The target is an Hsp20/alpha crystallin family protein from a Blastocatellia bacterium.

Target sequence: MAERRDLLWLLLRGERASEATWSPAADVYRTPYGWLVKVELAGVNPEEVEISLEGADLYIRGVRRDMELGECLECYQMELVYSRFERIVSFPRIPNPRRIETDYLNGLLIIRLVCEGEERRGWR

Starting nanobody, numbered sequentially along the chain: QVQLVQSGGGLVQAGGSLRLSCAASVRTSSINGMGWYRQAPGKQRELVADISKYAIKVYADSGKGRFTISRDNAKNTVYLQMNRLKPEDTAVYYCHAISSGPDGEDAWGQGTQVTVSS

The two are predicted to dock like this:
């Protein structure tokens, strides 16, 4: 990376000394219409997800709540993170999308930044 | 065909608040995405906020931390709460929806003027 953007540094900042936060994994794809982002949000209620586009930075925020099953006697091993989360995805330039479409499927948040829309059929 | 009827808007001093409403002719839960765009004089129409059928909320940069989108499915209505308004927020605000299904077409509300005086 030419900018030396240290992924470890971003992870440490995301997990902030003042608050424990989860930073979900994300894939970013260039597409013919613009961008597609996939975010691993298994167990997250999509109604509690908020997305903001601020310049070239896409912010994905929410909370993953622990499911209370009522049948458990004691905790034996606990590895899942149940906390507020924030993921920042930075684009190489300001995308200026005409619209942002979202979908939630199989625990994945799918975000489409549509920079070239359906007017494309009539657009030169 | 989805029809969108807007209400709210008007003149407000900087720092004030407004709430925009948009009622849809179909159940809002069956609409792929519904939200708000704005167009200032001499500028392109731009996204302000959107709420998907999964209730995922999307916000554009200009209103960050000041605008809140919400949906009331019982009333088939989407709201934009705008707080701490600035003169730069002056624009015509349009409700927008994309209907579900293979013929998912855009629908636009009539537009409402928001004017923020300094």
């Amino acid at each position: 990376m030419a900018e030396r953007r240290d992924l470890l540094w971003l992870l440490l900042r995301g997990e902030r000394a003042s608050e424990a936060t989860w930073s979900p994994a994300a894939d970013v794809y260039r597409t013919p219409y613009g961008w597609l982002v996939k975010v691993e949000l298994a167990g997250v209620n999509p109604e509690e997800v908020e997305i903001s586009l601020e310049g070239a930075d896409l912010y994905i925020r929410g909370v993953r709540r622990d499911m209370e099953l009522g049948e458990c006697l004691e905790c034996y091993q606990m590895e899942l993170v149940y906390s507020r989360f924030e993921r920042i995805v930075s684009f190489p330039r300001i995308p200026n999308p005409r619209r942002i479409e979202t979908d939630y499927l199989n625990g994945l948040l799918i975000i489409r930044l549509v920079c070239e829309g359906e007017e494309r059929r009539g657009w030169r | 065909q989805v029809q969108l009827v807007q209400s709210g808007g008007g003149l407000v001093q900087a720092g004030g608040s407004l709430r925009l409403s948009c009622a849809a002719s179909v159940r809002t839960s069956s609409i792929n995405g519904m939200g708000w765009y704005r167009q200032a004089p001499g500028k392109q129409r731009e996204l302000v906020a959107d709420i998907s059928k999964y209730a995922i909320k999307v916000y554009a940069d200009s209103g960050k931390g000041r605008f809140t989108i919400s949906r009331d499915n019982a009333k088939n209505t989407v709201y934009l709460q705008m707080n701490r308004l600035k003169p730069e927020d002056t624009a015509v605000y349009y409700c927008h929806a994309i209907s579900s299904g293979p013929d998912g077409e855009d629908a636009w509300g009539q537009g409402t003027q928001v004017t923020v005086s300094s």

Every structure and outcome here comes from a prediction model, and none was measured in the lab.

## Y54F, I56L and Y59R

This variant changed three residues in the binder's CDR2. Y54 packed on target P46 and D103 and hydrogen-bonded to the latter. I56 lay against target P46, V49, I51 and T102, while Y59 rested on target E50 and made backbone hydrogen bonds to I51 and L53.

The variant badly underperformed the starting design in silico. It could not be placed reliably on the target, so the mutations' separate effects are unknown.

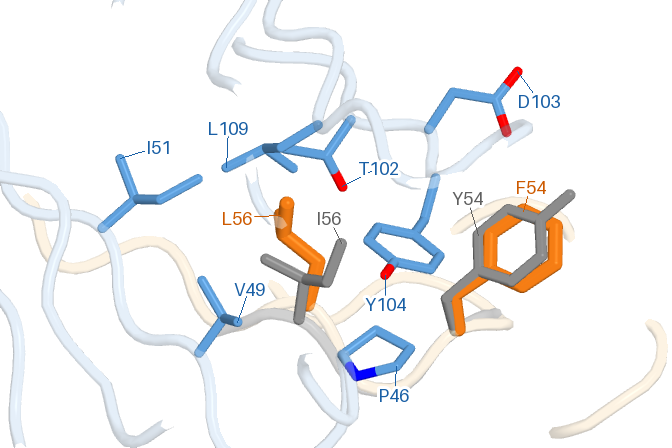
I56L and Y54F laid onto the earlier pose, with old side chains gray, new ones orange and target residues, including P46, I51 and D103, blue. These views use one predicted model apiece and draw its polar contacts as dashes; the text follows the consensus of the predictions, so the two can differ.

## D103Y

Binder D103, in CDR3, had no steady target contact. With tyrosine there, the design was about as likely to bind, by the model. The ring only grazed target Y33 and R99, apparently too lightly to matter.

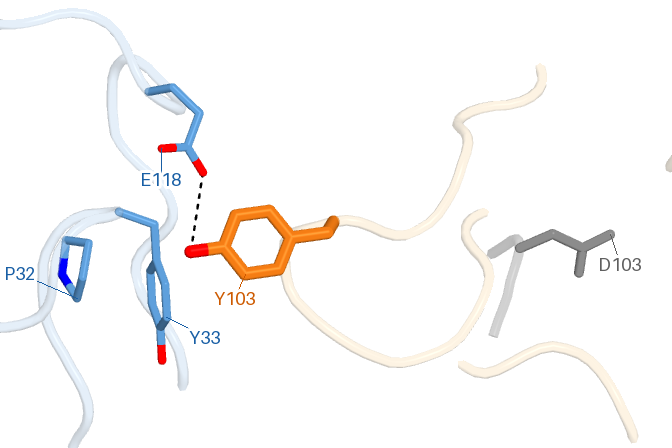
D103Y near target P32, Y33 and E118, with the old binder laid onto the new pose.

## G104M

Neighboring binder G104 also lacked a lasting contact. The methionine variant outperformed the starting design in silico and became the current lead. M104 found no consistent partner either, so contacts do not explain the gain.

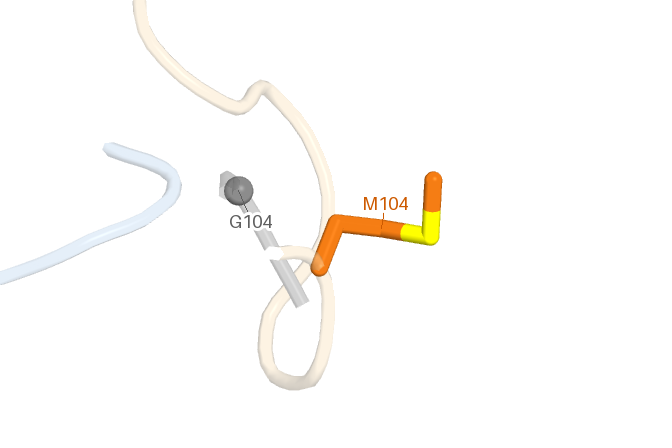
G104M, with no target residue close enough to draw.

## N32M and I56M

Binder N32, in CDR1, brushed target W123, and I56 sat among target P46, V49, I51 and T102. Two methionines left the design far less likely to bind, by the model, with no dependable pose. Losing the compact, branched isoleucine seems the likelier cause, given its many neighbors, but neither mutation was tested alone.

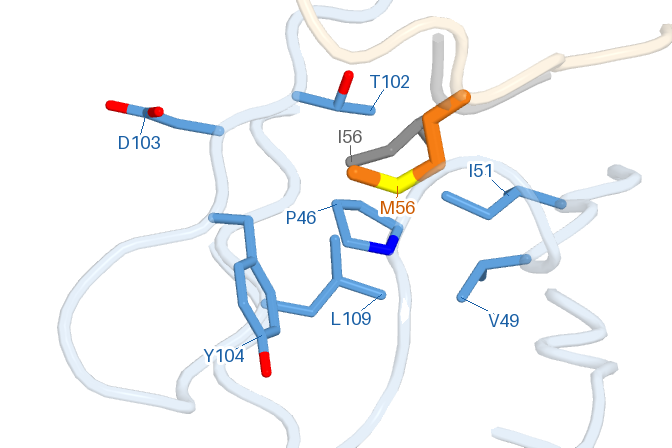
I56M among target P46, V49, I51 and T102.

## Y59A

Binder Y59 packed on target E50 while its backbone paired with I51 and L53. Trimming it to alanine made the variant fall far below the current lead in silico. Both backbone bonds survived, but the E50 packing vanished, suggesting that the side chain contributes something backbone pairing cannot replace.

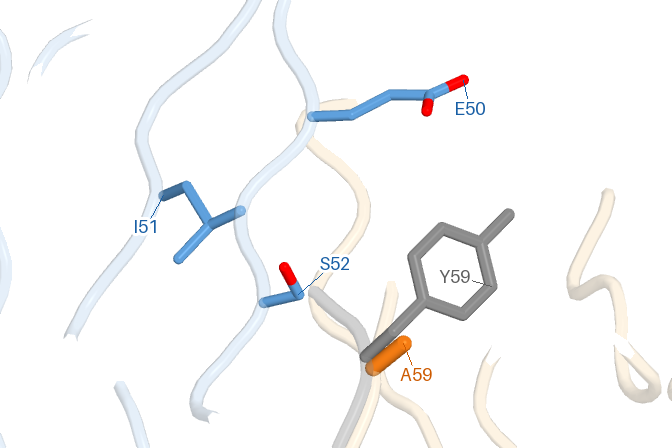
Y59A beside target E50, I51 and S52.

## Y59L

Here leucine replaced the same binder tyrosine over target E50. This variant was much less likely to bind, by the model. L59 still packed on E50 and bonded to the I51 backbone, but both it and binder D61 lost their backbone bonds to target L53. Merely touching E50 seems insufficient, and the flat ring may help align the two chains.

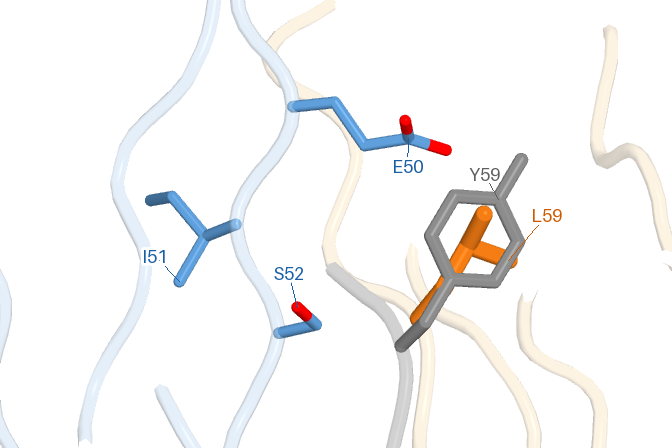
Y59L beside target E50, I51 and S52.

## Y54L, I56P and K57D

Binder Y54 contacted target P46 and D103, and I56 touched the patch around target V49 and I51. Binder K57 paired with the backbone of those last two and packed on target E50.

The variant underperformed heavily in silico and yielded no trustworthy pose. Proline could distort the pairing segment, and aspartate could repel target E50, though their effects cannot be separated.

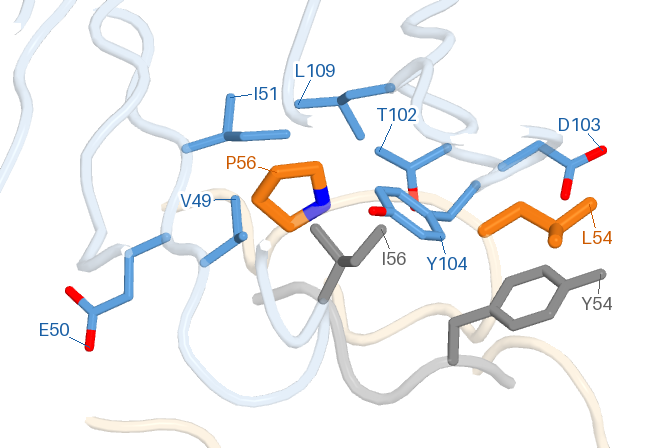
Y54L and I56P laid onto the earlier pose, near target V49, I51, T102 and D103.

## N32R, P102E and D106E

Binder N32 had only fleeting contact with target W123. In CDR3, P102 had no steady partner, and D106 formed a salt bridge with target R99.

The variant was more likely to bind, by the model, and all three mutations joined the current lead. R32 gained a salt bridge to target E101, despite sitting near the positive R112. E106 kept the bridge to R99, and E102 made no stable contact. Better charge pairing is plausible, but no single mutation can take the credit.

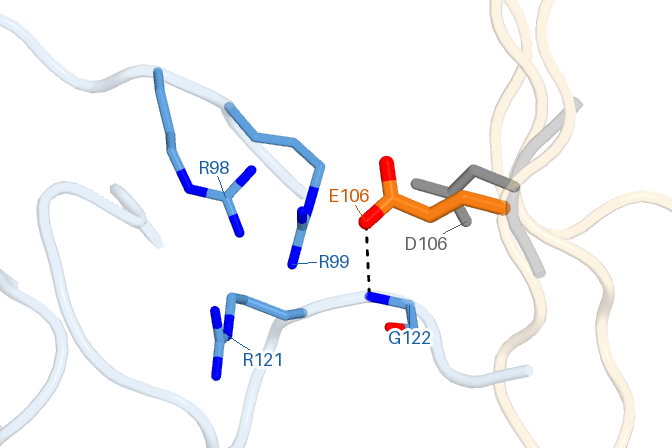
D106E near target R98, R99, R121 and G122.

## Y59E and I98T

Binder Y59 lay on target E50, and I98, in CDR3, packed on target R99. This pair of mutations underperformed the current lead by a wide margin in silico.

E59 kept its backbone bonds but lost the E50 packing, while T98 only skimmed target R99, E101 and W123. Binder R32 also lost its bridge to E101, and new contacts from binder V2 and V26 to W123 did not compensate. Removing the ring had been costly before, and an acid near E50 may have added repulsion.

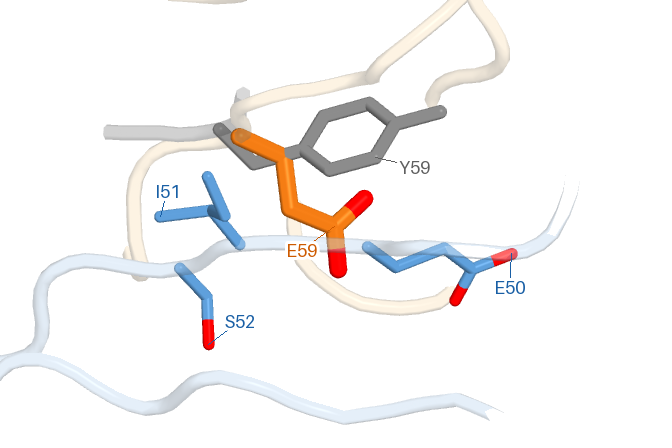
Y59E beside target E50, I51 and S52.

## Y54R, V58Q and E105A

Binder Y54 packed on target P46 and D103, V58 sat against target I51 and I100, and E105 had no regular partner. By the model, the variant was far less likely to bind, and its placement was uncertain. Long polar side chains probably suit the packing sites at 54 and 58 poorly, although neither change was isolated.

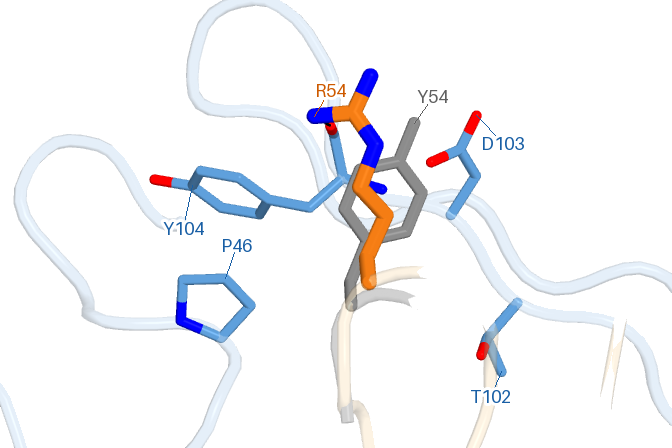
Y54R near target P46, T102, D103 and Y104.

## V58S, E102L and E105V

Binder V58 touched target I51 and I100, whereas E102 and E105 held no steady contacts. The variant underperformed in silico.

S58 kept I100 but lost I51, and L102 and V105 found no partners. Binder L47, Y59 and D61 picked up contacts with target R99, S52 and G55, respectively. The likeliest cost was placing a small polar group against two isoleucines, though the CDR3 changes may have contributed.

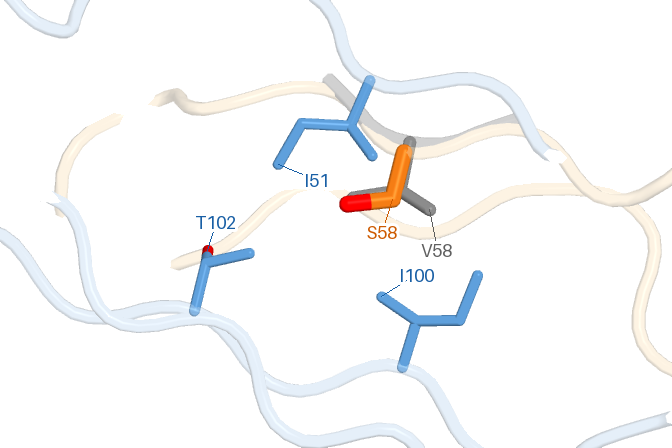
V58S near target I51, I100 and T102.

## R32H

Binder R32 formed a salt bridge with target E101 and lay close to target R112. The histidine variant performed about the same in silico and was not kept. H32 hydrogen-bonded to the backbone of target T102 instead. That bond, with less repulsion from R112, may have offset the lost bridge.

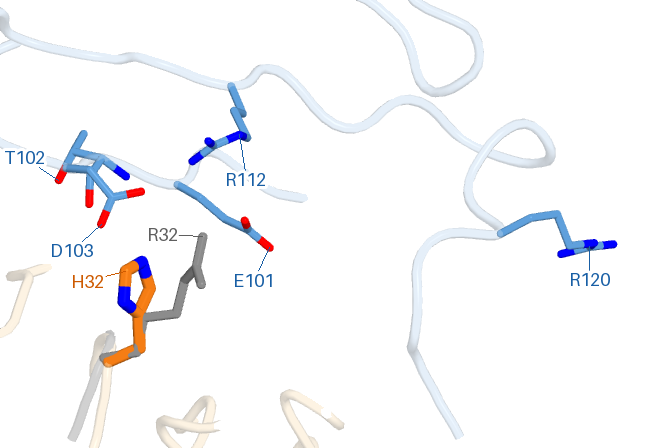
R32H near target E101, T102, D103, R112 and R120.

## S100D, D103Y and M104G

In the current lead, binder S100 had no steady contact, D103 made a salt bridge with target R124, and M104 packed on target R120. The variant roughly matched the lead in silico and was set aside.

None of the new residues held a target contact, and binder R32 no longer sat near target R112. The lost contacts were either dispensable or balanced by the other changes.

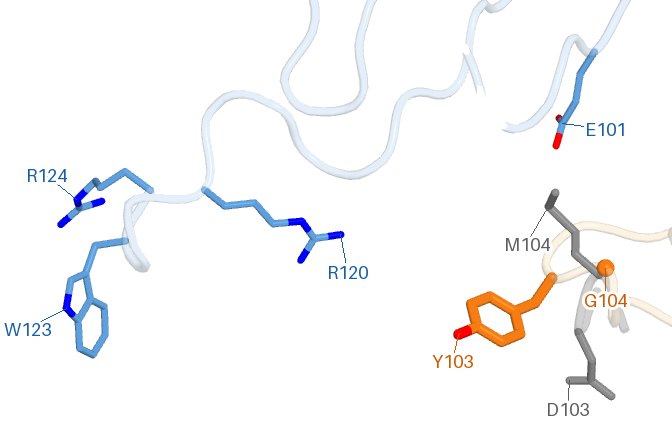
M104G and D103Y near target E101, R120, W123 and R124.

## A55G and S100D

Binder A55, in CDR2, packed on target E47, while S100 lacked a consistent partner. The variant outperformed the current lead in silico and replaced it, carrying both mutations forward.

G55 lightly touched target P46, E47 and V49, and D100 made no lasting contact. Glycine may let CDR2 settle more comfortably, but the contacts do not show which mutation helped.

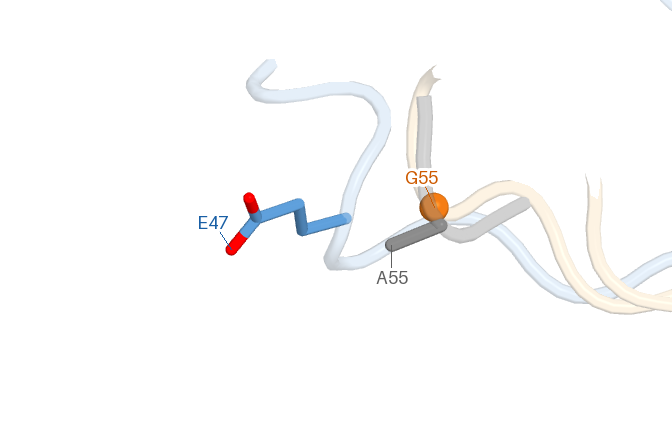
A55G beside target E47.

## M34I and G101N

Neither binder M34 nor G101 had a steady target contact. The variant was about as likely to bind, by the model, so the lead stood. I34 and N101 also made no stable contacts, consistent with their having little direct role.

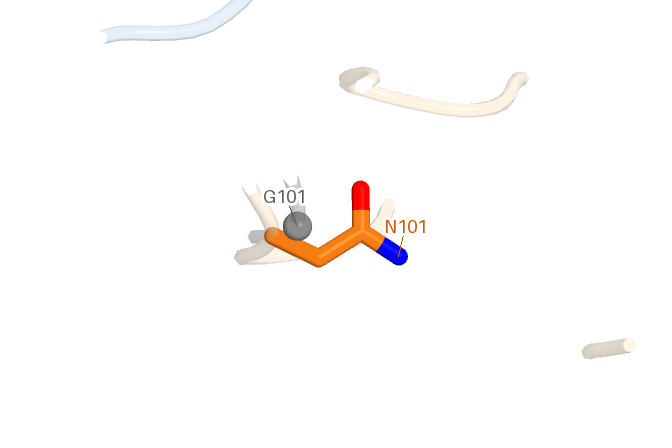
G101N, with no target residue close enough to draw.

## G101N and D103Y

Binder G101 and D103 both lacked steady partners in the current lead. The variant came out roughly level in silico and was not adopted. N101 remained unengaged, Y103 grazed target R121, and binder E106 lost a salt bridge to target R98. This stretch of CDR3 appears tolerant of change.

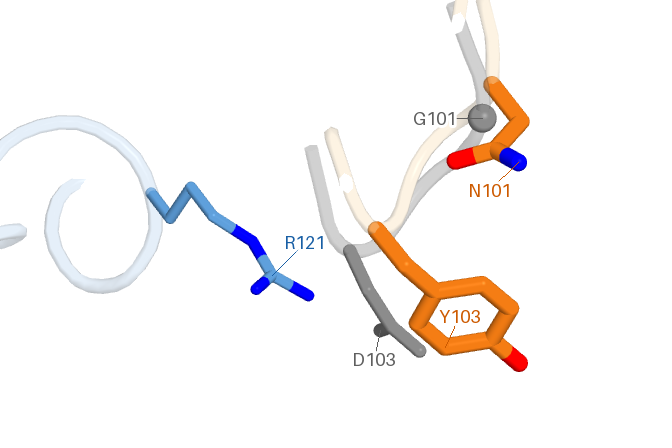
D103Y and G101N near target R121.

## The best design

The best design carried N32R, A55G, S100D, P102E, G104M and D106E. It was far more likely to bind than the starting nanobody, by the model, and its interface was predicted with confidence.

Final sequence: QVQLVQSGGGLVQAGGSLRLSCAASVRTSSIRGMGWYRQAPGKQRELVADISKYGIKVYADSGKGRFTISRDNAKNTVYLQMNRLKPEDTAVYYCHAISDGEDMEEAWGQGTQVTVSS

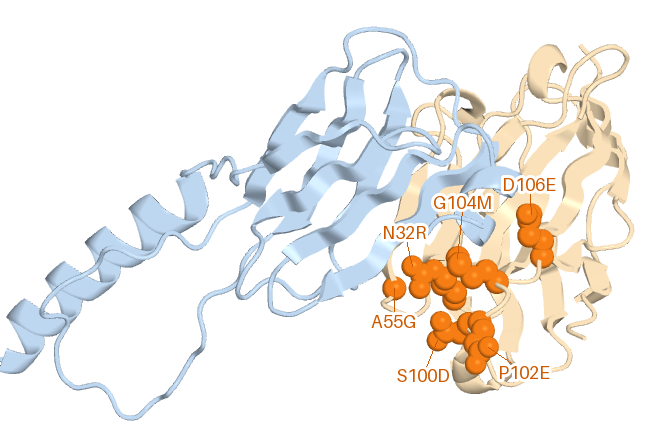
The whole complex, with the target pale blue, the binder pale orange and side chains that differ from the start as orange spheres.

## What this target wants

The predictions favor a binder that pairs its backbone with the target strand from V49 to L53, here through K57, Y59 and D61. Tyrosine at binder position 59, lying over target E50, has the clearest support, since alanine and leucine each cost a great deal. Binder Y54, I56 and V58 supply aromatic and branched hydrophobic packing against target P46, V49, I51 and I100, although they were only changed in combinations. Glycine is accommodated at binder position 55.

Around this core, the model favors an acidic residue at binder position 106 facing target R98 and R99, with binder I98 packing on R99. Binder position 32 accepts arginine, which bridged to target E101 and D103 in the best design, or a hydrogen-bonding histidine. Binder positions 100 to 104 leave more room to explore.

The predictions argue against removing the ring at binder position 59, putting polar residues at 58, or reshaping 54 and 56, even with similar side chains.